User: A tryptophan sits amid the site this minibinder faces on methylated-DNA--protein-cysteine methyltransferase from Actiniaria.

The target is: MDTISSSFYDSPVGTYEVSADKDGILSIKLISKEKIEEHEKTMPSSARKHIQDCLKWMDVYFTDLSKIDKIKSPVLNTARFRHKKFCCHVWKMLLEELHPGQTMSYGEVAKLAGNPKAARAVGMAMKSNPFSIIMPCHRVLSRDGIGNYSSLNGVTTKRWLLEHENVNMEKLH

The starting binder is: GPRETLAEYVRILGSAPTMSPRELRREIGYFLYEIIAFRVLAERADPETRAEIERILPQMEAVRAEMRRILAELEAAQ

In silico complex, binder last:
Amino acid sequence: MDTISSSFYDSPVGTYEVSADKDGILSIKLISKEKIEEHEKTMPSSARKHIQDCLKWMDVYFTDLSKIDKIKSPVLNTARFRHKKFCCHVWKMLLEELHPGQTMSYGEVAKLAGNPKAARAVGMAMKSNPFSIIMPCHRVLSRDGIGNYSSLNGVTTKRWLLEHENVNMEKLH
Amino acid sequence: GPRETLAEYVRILGSAPTMSPRELRREIGYFLYEIIAFRVLAERADPETRAEIERILPQMEAVRAEMRRILAELEAAQ
Repeated sequence: MDTISSSFYDSPVGTYEVSADKDGILSIKLISKEKIEEHEKTMPSSARKHIQDCLKWMDVYFTDLSKIDKIKSPVLNTARFRHKKFCCHVWKMLLEELHPGQTMSYGEVAKLAGNPKAARAVGMAMKSNPFSIIMPCHRVLSRDGIGNYSSLNGVTTKRWLLEHENVNMEKLH
Repeated sequence: GPRETLAEYVRILGSAPTMSPRELRREIGYFLYEIIAFRVLAERADPETRAEIERILPQMEAVRAEMRRILAELEAAQ
């Protein structure tokens, strides 16, 4: 396995840590101020392209969302999750189907994923998501409202992302 | 507190016509985060704190709306 490299993106909702290896992005997650440290003095060339693609994608997402479909999506490395077949299936489906400004309930995701009784398993897939924003778990809502979000500053961050994407917030609690 | 945040963004609004669209969009995003955080805080605040937030939030929304209007003008000029 190649060396893991990290970089940071400052956003209106906080600082994201982006980590990658030669095969793609390993994680994108909000970090607390206490955990912001200098992680890499130099970036191995094998991970550099993936980090740069992700940072550019994040900048377009936060500052010019209308152009997100015009840029290359970062390559996500999901190899370590291959044993979690349902989880990977849900993630792949969300990437393909759930675009900015669109939302689904946990039950709708379960139905679309081929098991309408699996809403709890969908919830676990959302909680396990290592790829904030690109894997659009913030777009999955409870039937009764916005629901939970496991990222730092949870509900505030989820509300921000949805409002940023022009979701109709009048129907959310 | 919410008055200090409002005052900050009133000052930023004054500079908005001279900012690039990218810079202004980022400031609007930061302001939106503060507004949402105050809404969440008000849901659990004591009555006095909630009342102050609820008094100030409409002013924050008005400032943000004007920042967005200026952004639209800057983008149209591109």

How do they meet?

Advisor: The structures are modelled, and every effect on binding is predicted from them, not measured. Target Trp160 hydrogen-bonds to the backbone of binder Gly29, while Leu32, Tyr33 and Ile36, also on the binder's second helix, gather against it. Charged residues flank this patch.

User: What do the binder substitutions Arg25→His, Arg26→Met and Gly29→Ile do?

Advisor: They are predicted to be severely damaging, leaving no reliable pose. The arginines normally reach target Tyr9, Asp10, Thr63 and Asp64. Losing their polar contacts may hurt, as may crowding Trp160 with isoleucine.

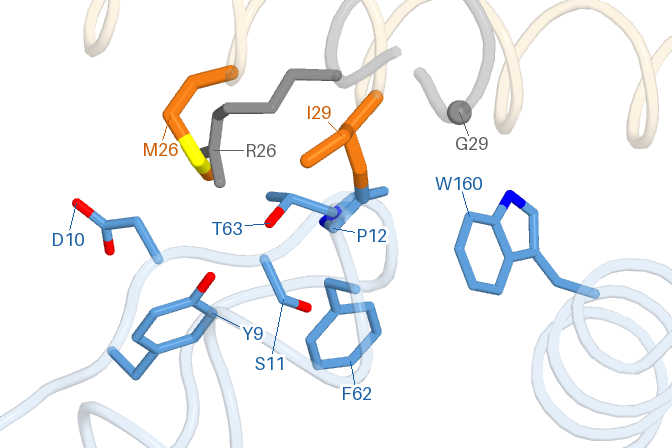
Arg26→Met and Gly29→Ile near target Tyr9, Asp10 and Trp160, with old side chains gray, new ones orange and target residues blue. In every panel, a dashed line is a polar contact in that particular model; the text goes by what most predictions agree on, which may be fewer bonds.

User: And Tyr33→Gln, Ile36→Phe and Ala37→Leu?

Advisor: This round is predicted to be very damaging, and the binder cannot be placed confidently. Glutamine removes a ring lying against target Pro12, Val13, Thr156 and Trp160, while the other substitutions may overfill the space beside Thr156.

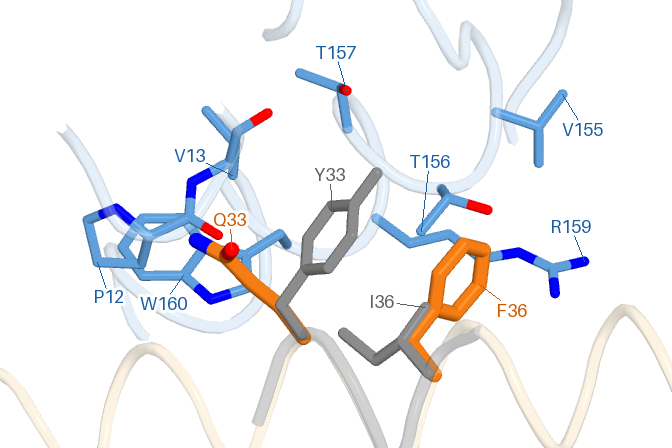
Ile36→Phe and Tyr33→Gln, laid onto the earlier pose, near target Thr156 and Trp160.

User: What about Gly29→Leu with Tyr33→Phe?

Advisor: The pair is predicted to be damaging, with an uncertain pose. Phenylalanine lacks the hydroxyl for bonding to target Asn153, and leucine adds bulk where the binder backbone approaches Trp160.

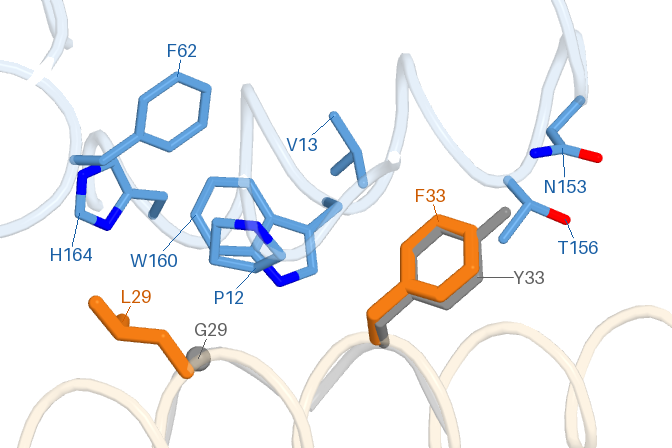
Tyr33→Phe and Gly29→Leu near target Asn153 and Trp160.

User: How do Tyr30→Arg and Arg64→Pro fare?

Advisor: They are predicted to be advantageous, giving a new running best. Tyr30's packing against target Ser11 and Pro12 shrinks to a graze of Pro12, and binder position 64 loses a faint touch on target Glu163. Binder Arg26 gains a salt bridge to Asp10 and Tyr33 a hydrogen bond to Thr157, perhaps outweighing Arg25's lost bonds to target Thr63 and Asp64.

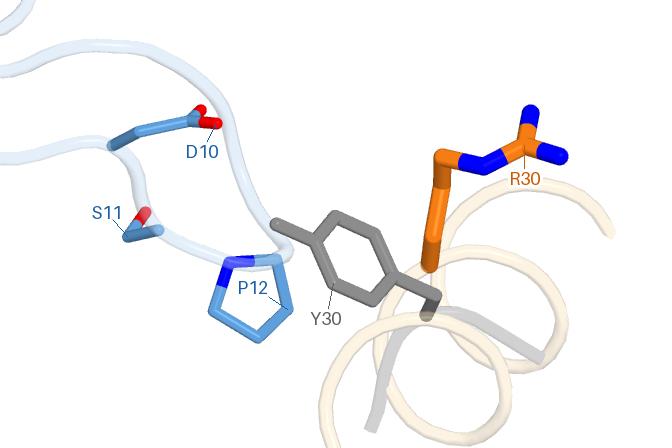
Tyr30→Arg beside target Asp10, Ser11 and Pro12.

User: From there, Arg22→Thr and Arg30→Lys?

Advisor: That is predicted to be damaging. Lys30 rests on target Pro12, and binder Arg39 pairs with Glu163, but these gains apparently cannot replace Arg22's salt bridge to target Asp59.

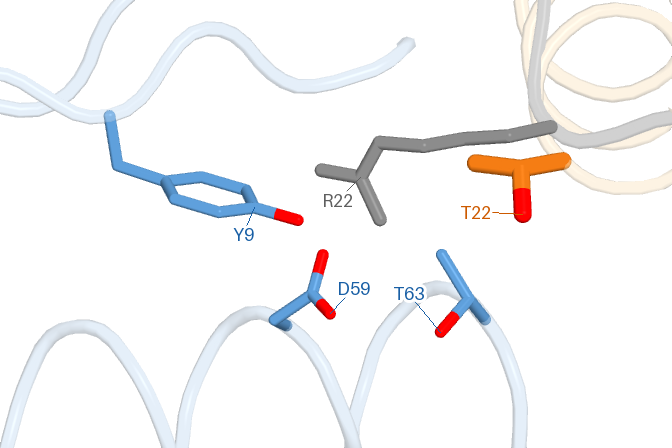
Arg22→Thr near target Asp59 and Thr63.

User: What about Arg26→Ile, Arg30→Tyr and Ile36→Tyr?

Advisor: Together they are predicted to be severely damaging, and no dependable pose emerges. Isoleucine cannot reproduce Arg26's bonds to target Asp10, and tyrosine may fit poorly in Ile36's place among target Thr156, Arg159 and Trp160.

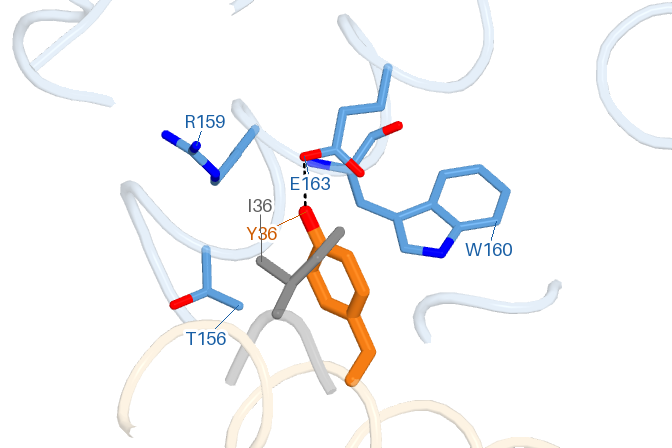
Ile36→Tyr near target Thr156, Arg159 and Trp160.

User: And Arg25→Tyr, Arg26→Ala and Tyr33→Leu?

Advisor: These are predicted to be highly damaging, with placement unresolved. Arg25 only brushes target Thr63 in the running best, but Arg26 bonds to Asp10, and Tyr33 to Asn153 and Thr157. Alanine and leucine side chains offer no such bonds.

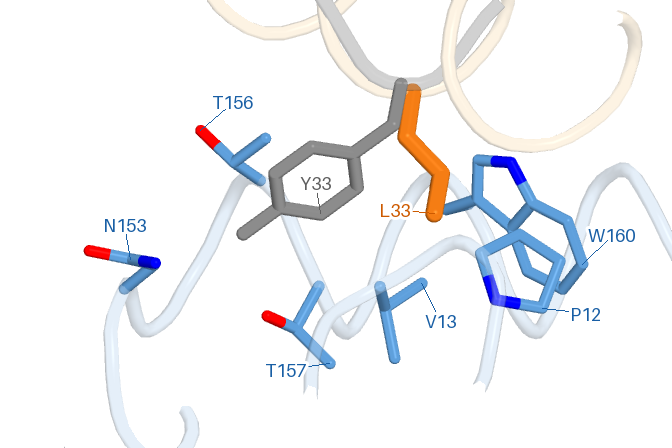
Tyr33→Leu, laid onto the earlier pose, near target Asn153, Thr157 and Trp160.

User: How about Arg22→Val with Ile36→Val?

Advisor: The round is predicted to be very damaging and yields no trustworthy pose. It removes the charge pairing with target Asp59 and shortens a side chain against Trp160, possibly loosening two parts of the helix at once.

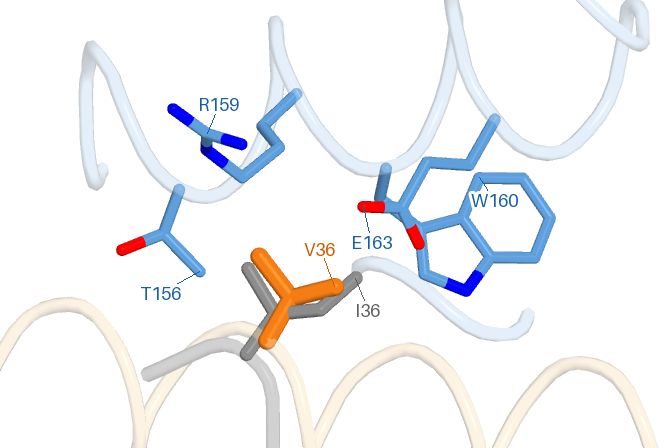
Ile36→Val near target Thr156, Arg159 and Trp160.

User: And Arg30→Tyr with Ile36→Lys?

Advisor: This is predicted to be severely damaging, with the pose in doubt. Tyr30 restores the starting residue beside target Pro12. Lys36 replaces hydrophobic packing with a positive charge, which target Arg159 may repel.

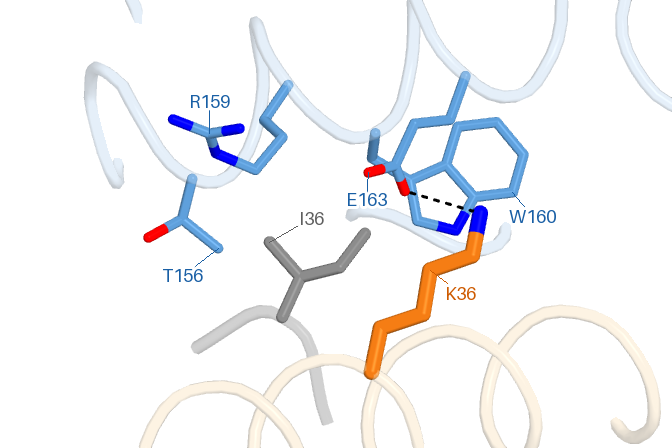
Ile36→Lys near target Arg159 and Trp160.

User: What happens with Gly29→Trp and Leu32→Met?

Advisor: They are predicted to be highly damaging, leaving no convincing arrangement. Leu32 only skims target Trp160 here, while Gly29's backbone bonds to it. Every larger residue tried at 29 accompanies an uncertain pose, suggesting little room, though none is tested alone.

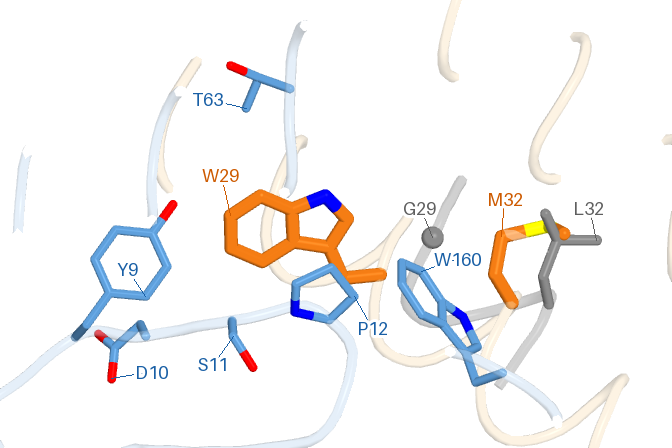
Gly29→Trp and Leu32→Met near target Pro12 and Trp160.

User: And Arg25→Asn with Tyr33→Val?

Advisor: The combination is predicted to be very damaging, again without a reliable pose. Arg25 has little contact to lose, but valine probably cannot span target Val13, Thr156 and Trp160 as tyrosine does, and it has no hydroxyl.

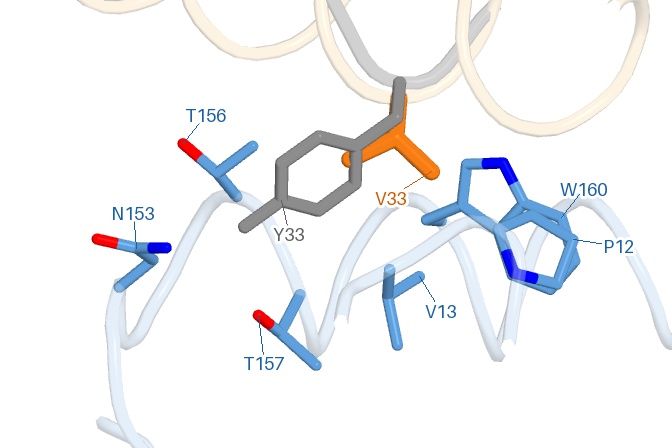
Tyr33→Val, laid onto the earlier pose, near target Val13, Thr156 and Trp160.

User: What about Arg22→Tyr and Arg44→Thr?

Advisor: The pair is predicted to be advantageous and joins the running best. Tyr22 trades the salt bridge with target Asp59 for a hydrogen bond and lies against both Asp59 and Thr63. Its long ring may provide reach that threonine and valine lack. Binder Arg26 also gains a hydrogen bond to Tyr9, while position 44 makes no lasting contact either way.

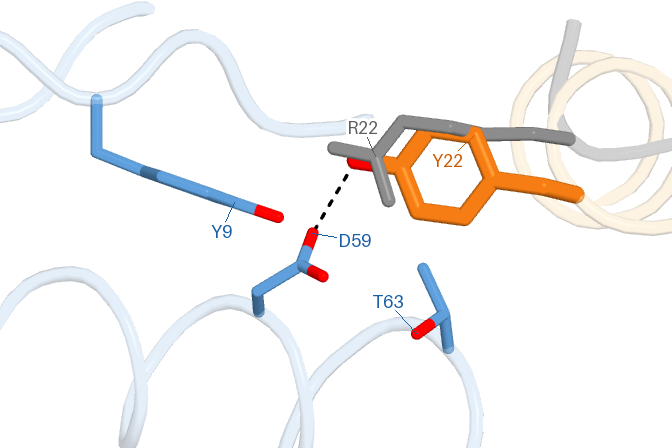
Arg22→Tyr near target Tyr9, Asp59 and Thr63.

User: And Phe31→Ala with Pro64→Leu?

Advisor: These are predicted to be advantageous, so both carry forward. Neither position holds onto the target, although binder Leu32 now settles against Trp160. Replacing proline may steady the third helix, but the contacts do not establish a cause.

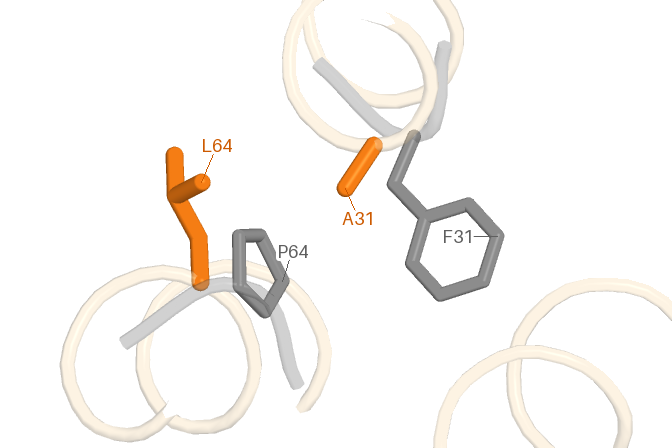
Phe31→Ala and Pro64→Leu, with no target residue close enough to draw.

User: How do Pro21→Ile, Arg39→Glu and Ile56→Ala fare?

Advisor: The round is predicted to be advantageous and becomes the running best. Reversing the charge at 39 switches its salt bridge from target Glu163 to Arg159, which also borders binder Ile36. Positions 21 and 56 have no stable target contacts, yet could contribute indirectly.

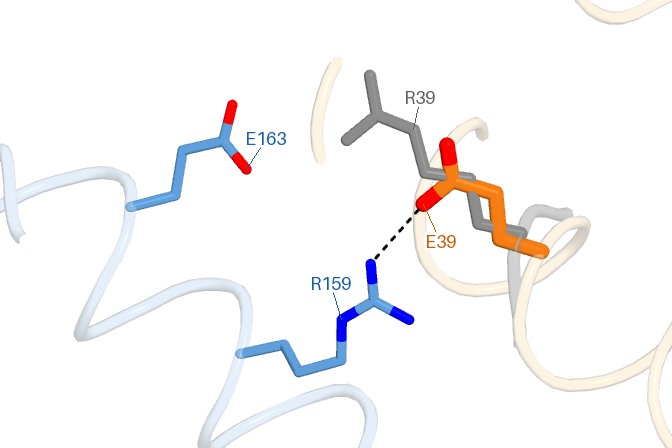
Arg39→Glu near target Arg159 and Glu163.

User: What about Arg3→Pro and Glu8→Lys?

Advisor: They are predicted to be tolerated, making little difference, and are not kept. Both sit on the first helix and engage no target residue before or after.

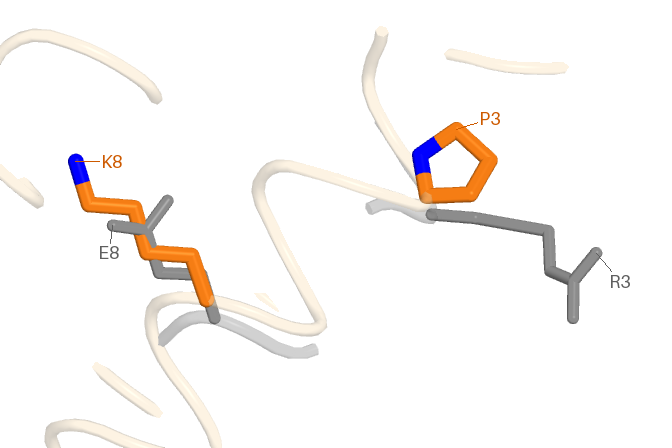
Arg3→Pro and Glu8→Lys, with no target residue nearby.

User: And Glu27→Ser with Gln59→His?

Advisor: This is predicted to be neutral, so the running best stands. These binder positions, on the second and third helices, make no persistent target contact in either form.

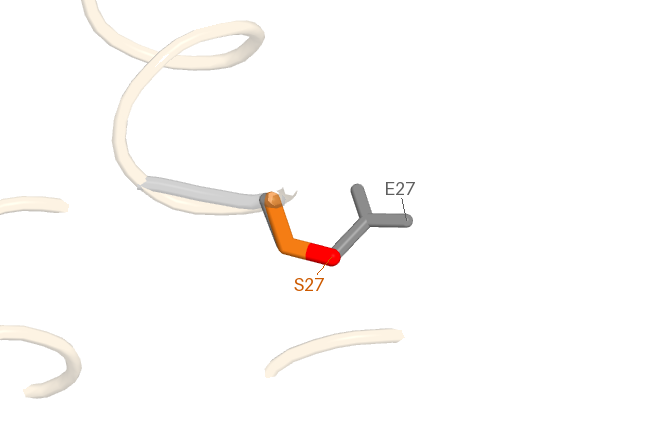
Glu27→Ser, with no target residue in range.

User: What do Arg30→Tyr and Tyr33→Phe do?

Advisor: They are predicted to be damaging. Tyr30 lies against target Ser11 and Pro12, but the salt bridge Arg30 now makes to Asp10 disappears, as does Arg26's. Phe33 keeps the ring packing but loses the hydrogen bond to target Asn153. Packing seemingly cannot replace these polar contacts.

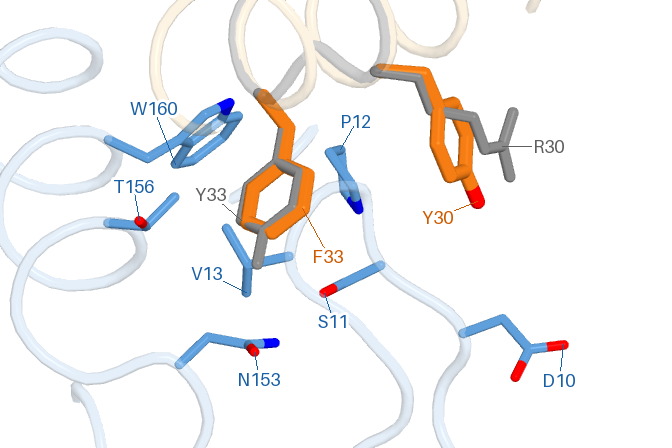
Tyr33→Phe and Arg30→Tyr near target Asp10, Pro12 and Asn153.

User: And Ser15→Glu, Thr18→Ser and Met60→Leu?

Advisor: They are predicted to be tolerated, with essentially no change, and are left out. These positions on the first and third helices form no sustained contact with the target.

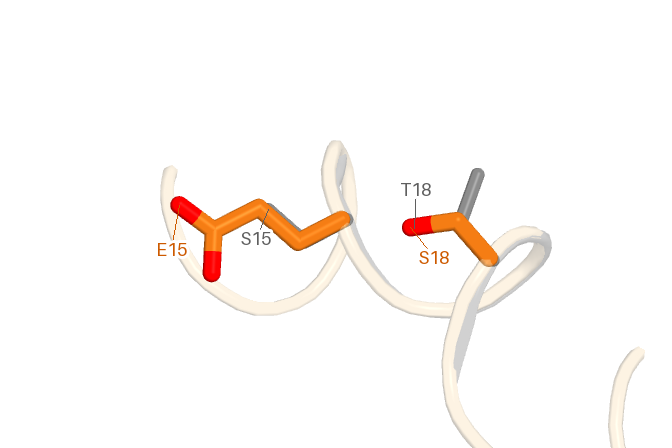
Ser15→Glu and Thr18→Ser, with no target residue nearby.

User: Which design is best overall?

Advisor: The design carrying Pro21→Ile, Arg22→Tyr, Tyr30→Arg, Phe31→Ala, Arg39→Glu, Arg44→Thr, Ile56→Ala and Arg64→Leu is predicted to be far better than the start, with a confidently modelled interface.

Its sequence is: GPRETLAEYVRILGSAPTMSIYELRREIGRALYEIIAFEVLAETADPETRAEIERALPQMEAVLAEMRRILAELEAAQ

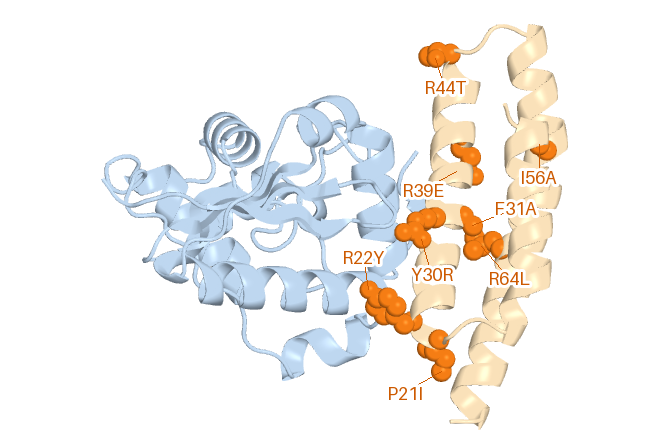
The final complex, with the target pale blue, the binder pale orange and side chains that differ from the start as orange spheres.

User: What does this target want from a binder?

Advisor: The predictions favor one helix with a snug, hydrophobic center around target Trp160. On the binder, that means tiny Gly29, aliphatic Leu32 and Ile36, and Tyr33 offering both a ring and a hydroxyl for target Asn153. Binder Val40 extends the packing over Thr156 and Arg159.

At the edges, they favor complementary polar groups: binder Tyr22 against target Asp59, Arg25 against Asp64, Arg26 and Arg30 against Asp10, and Glu39 against Arg159.

They disfavor designs that enlarge position 29, replace Tyr33, resize or charge Ile36, remove Arg26's charge or put a short side chain at 22. Because every round combines substitutions, these individual preferences remain inferences.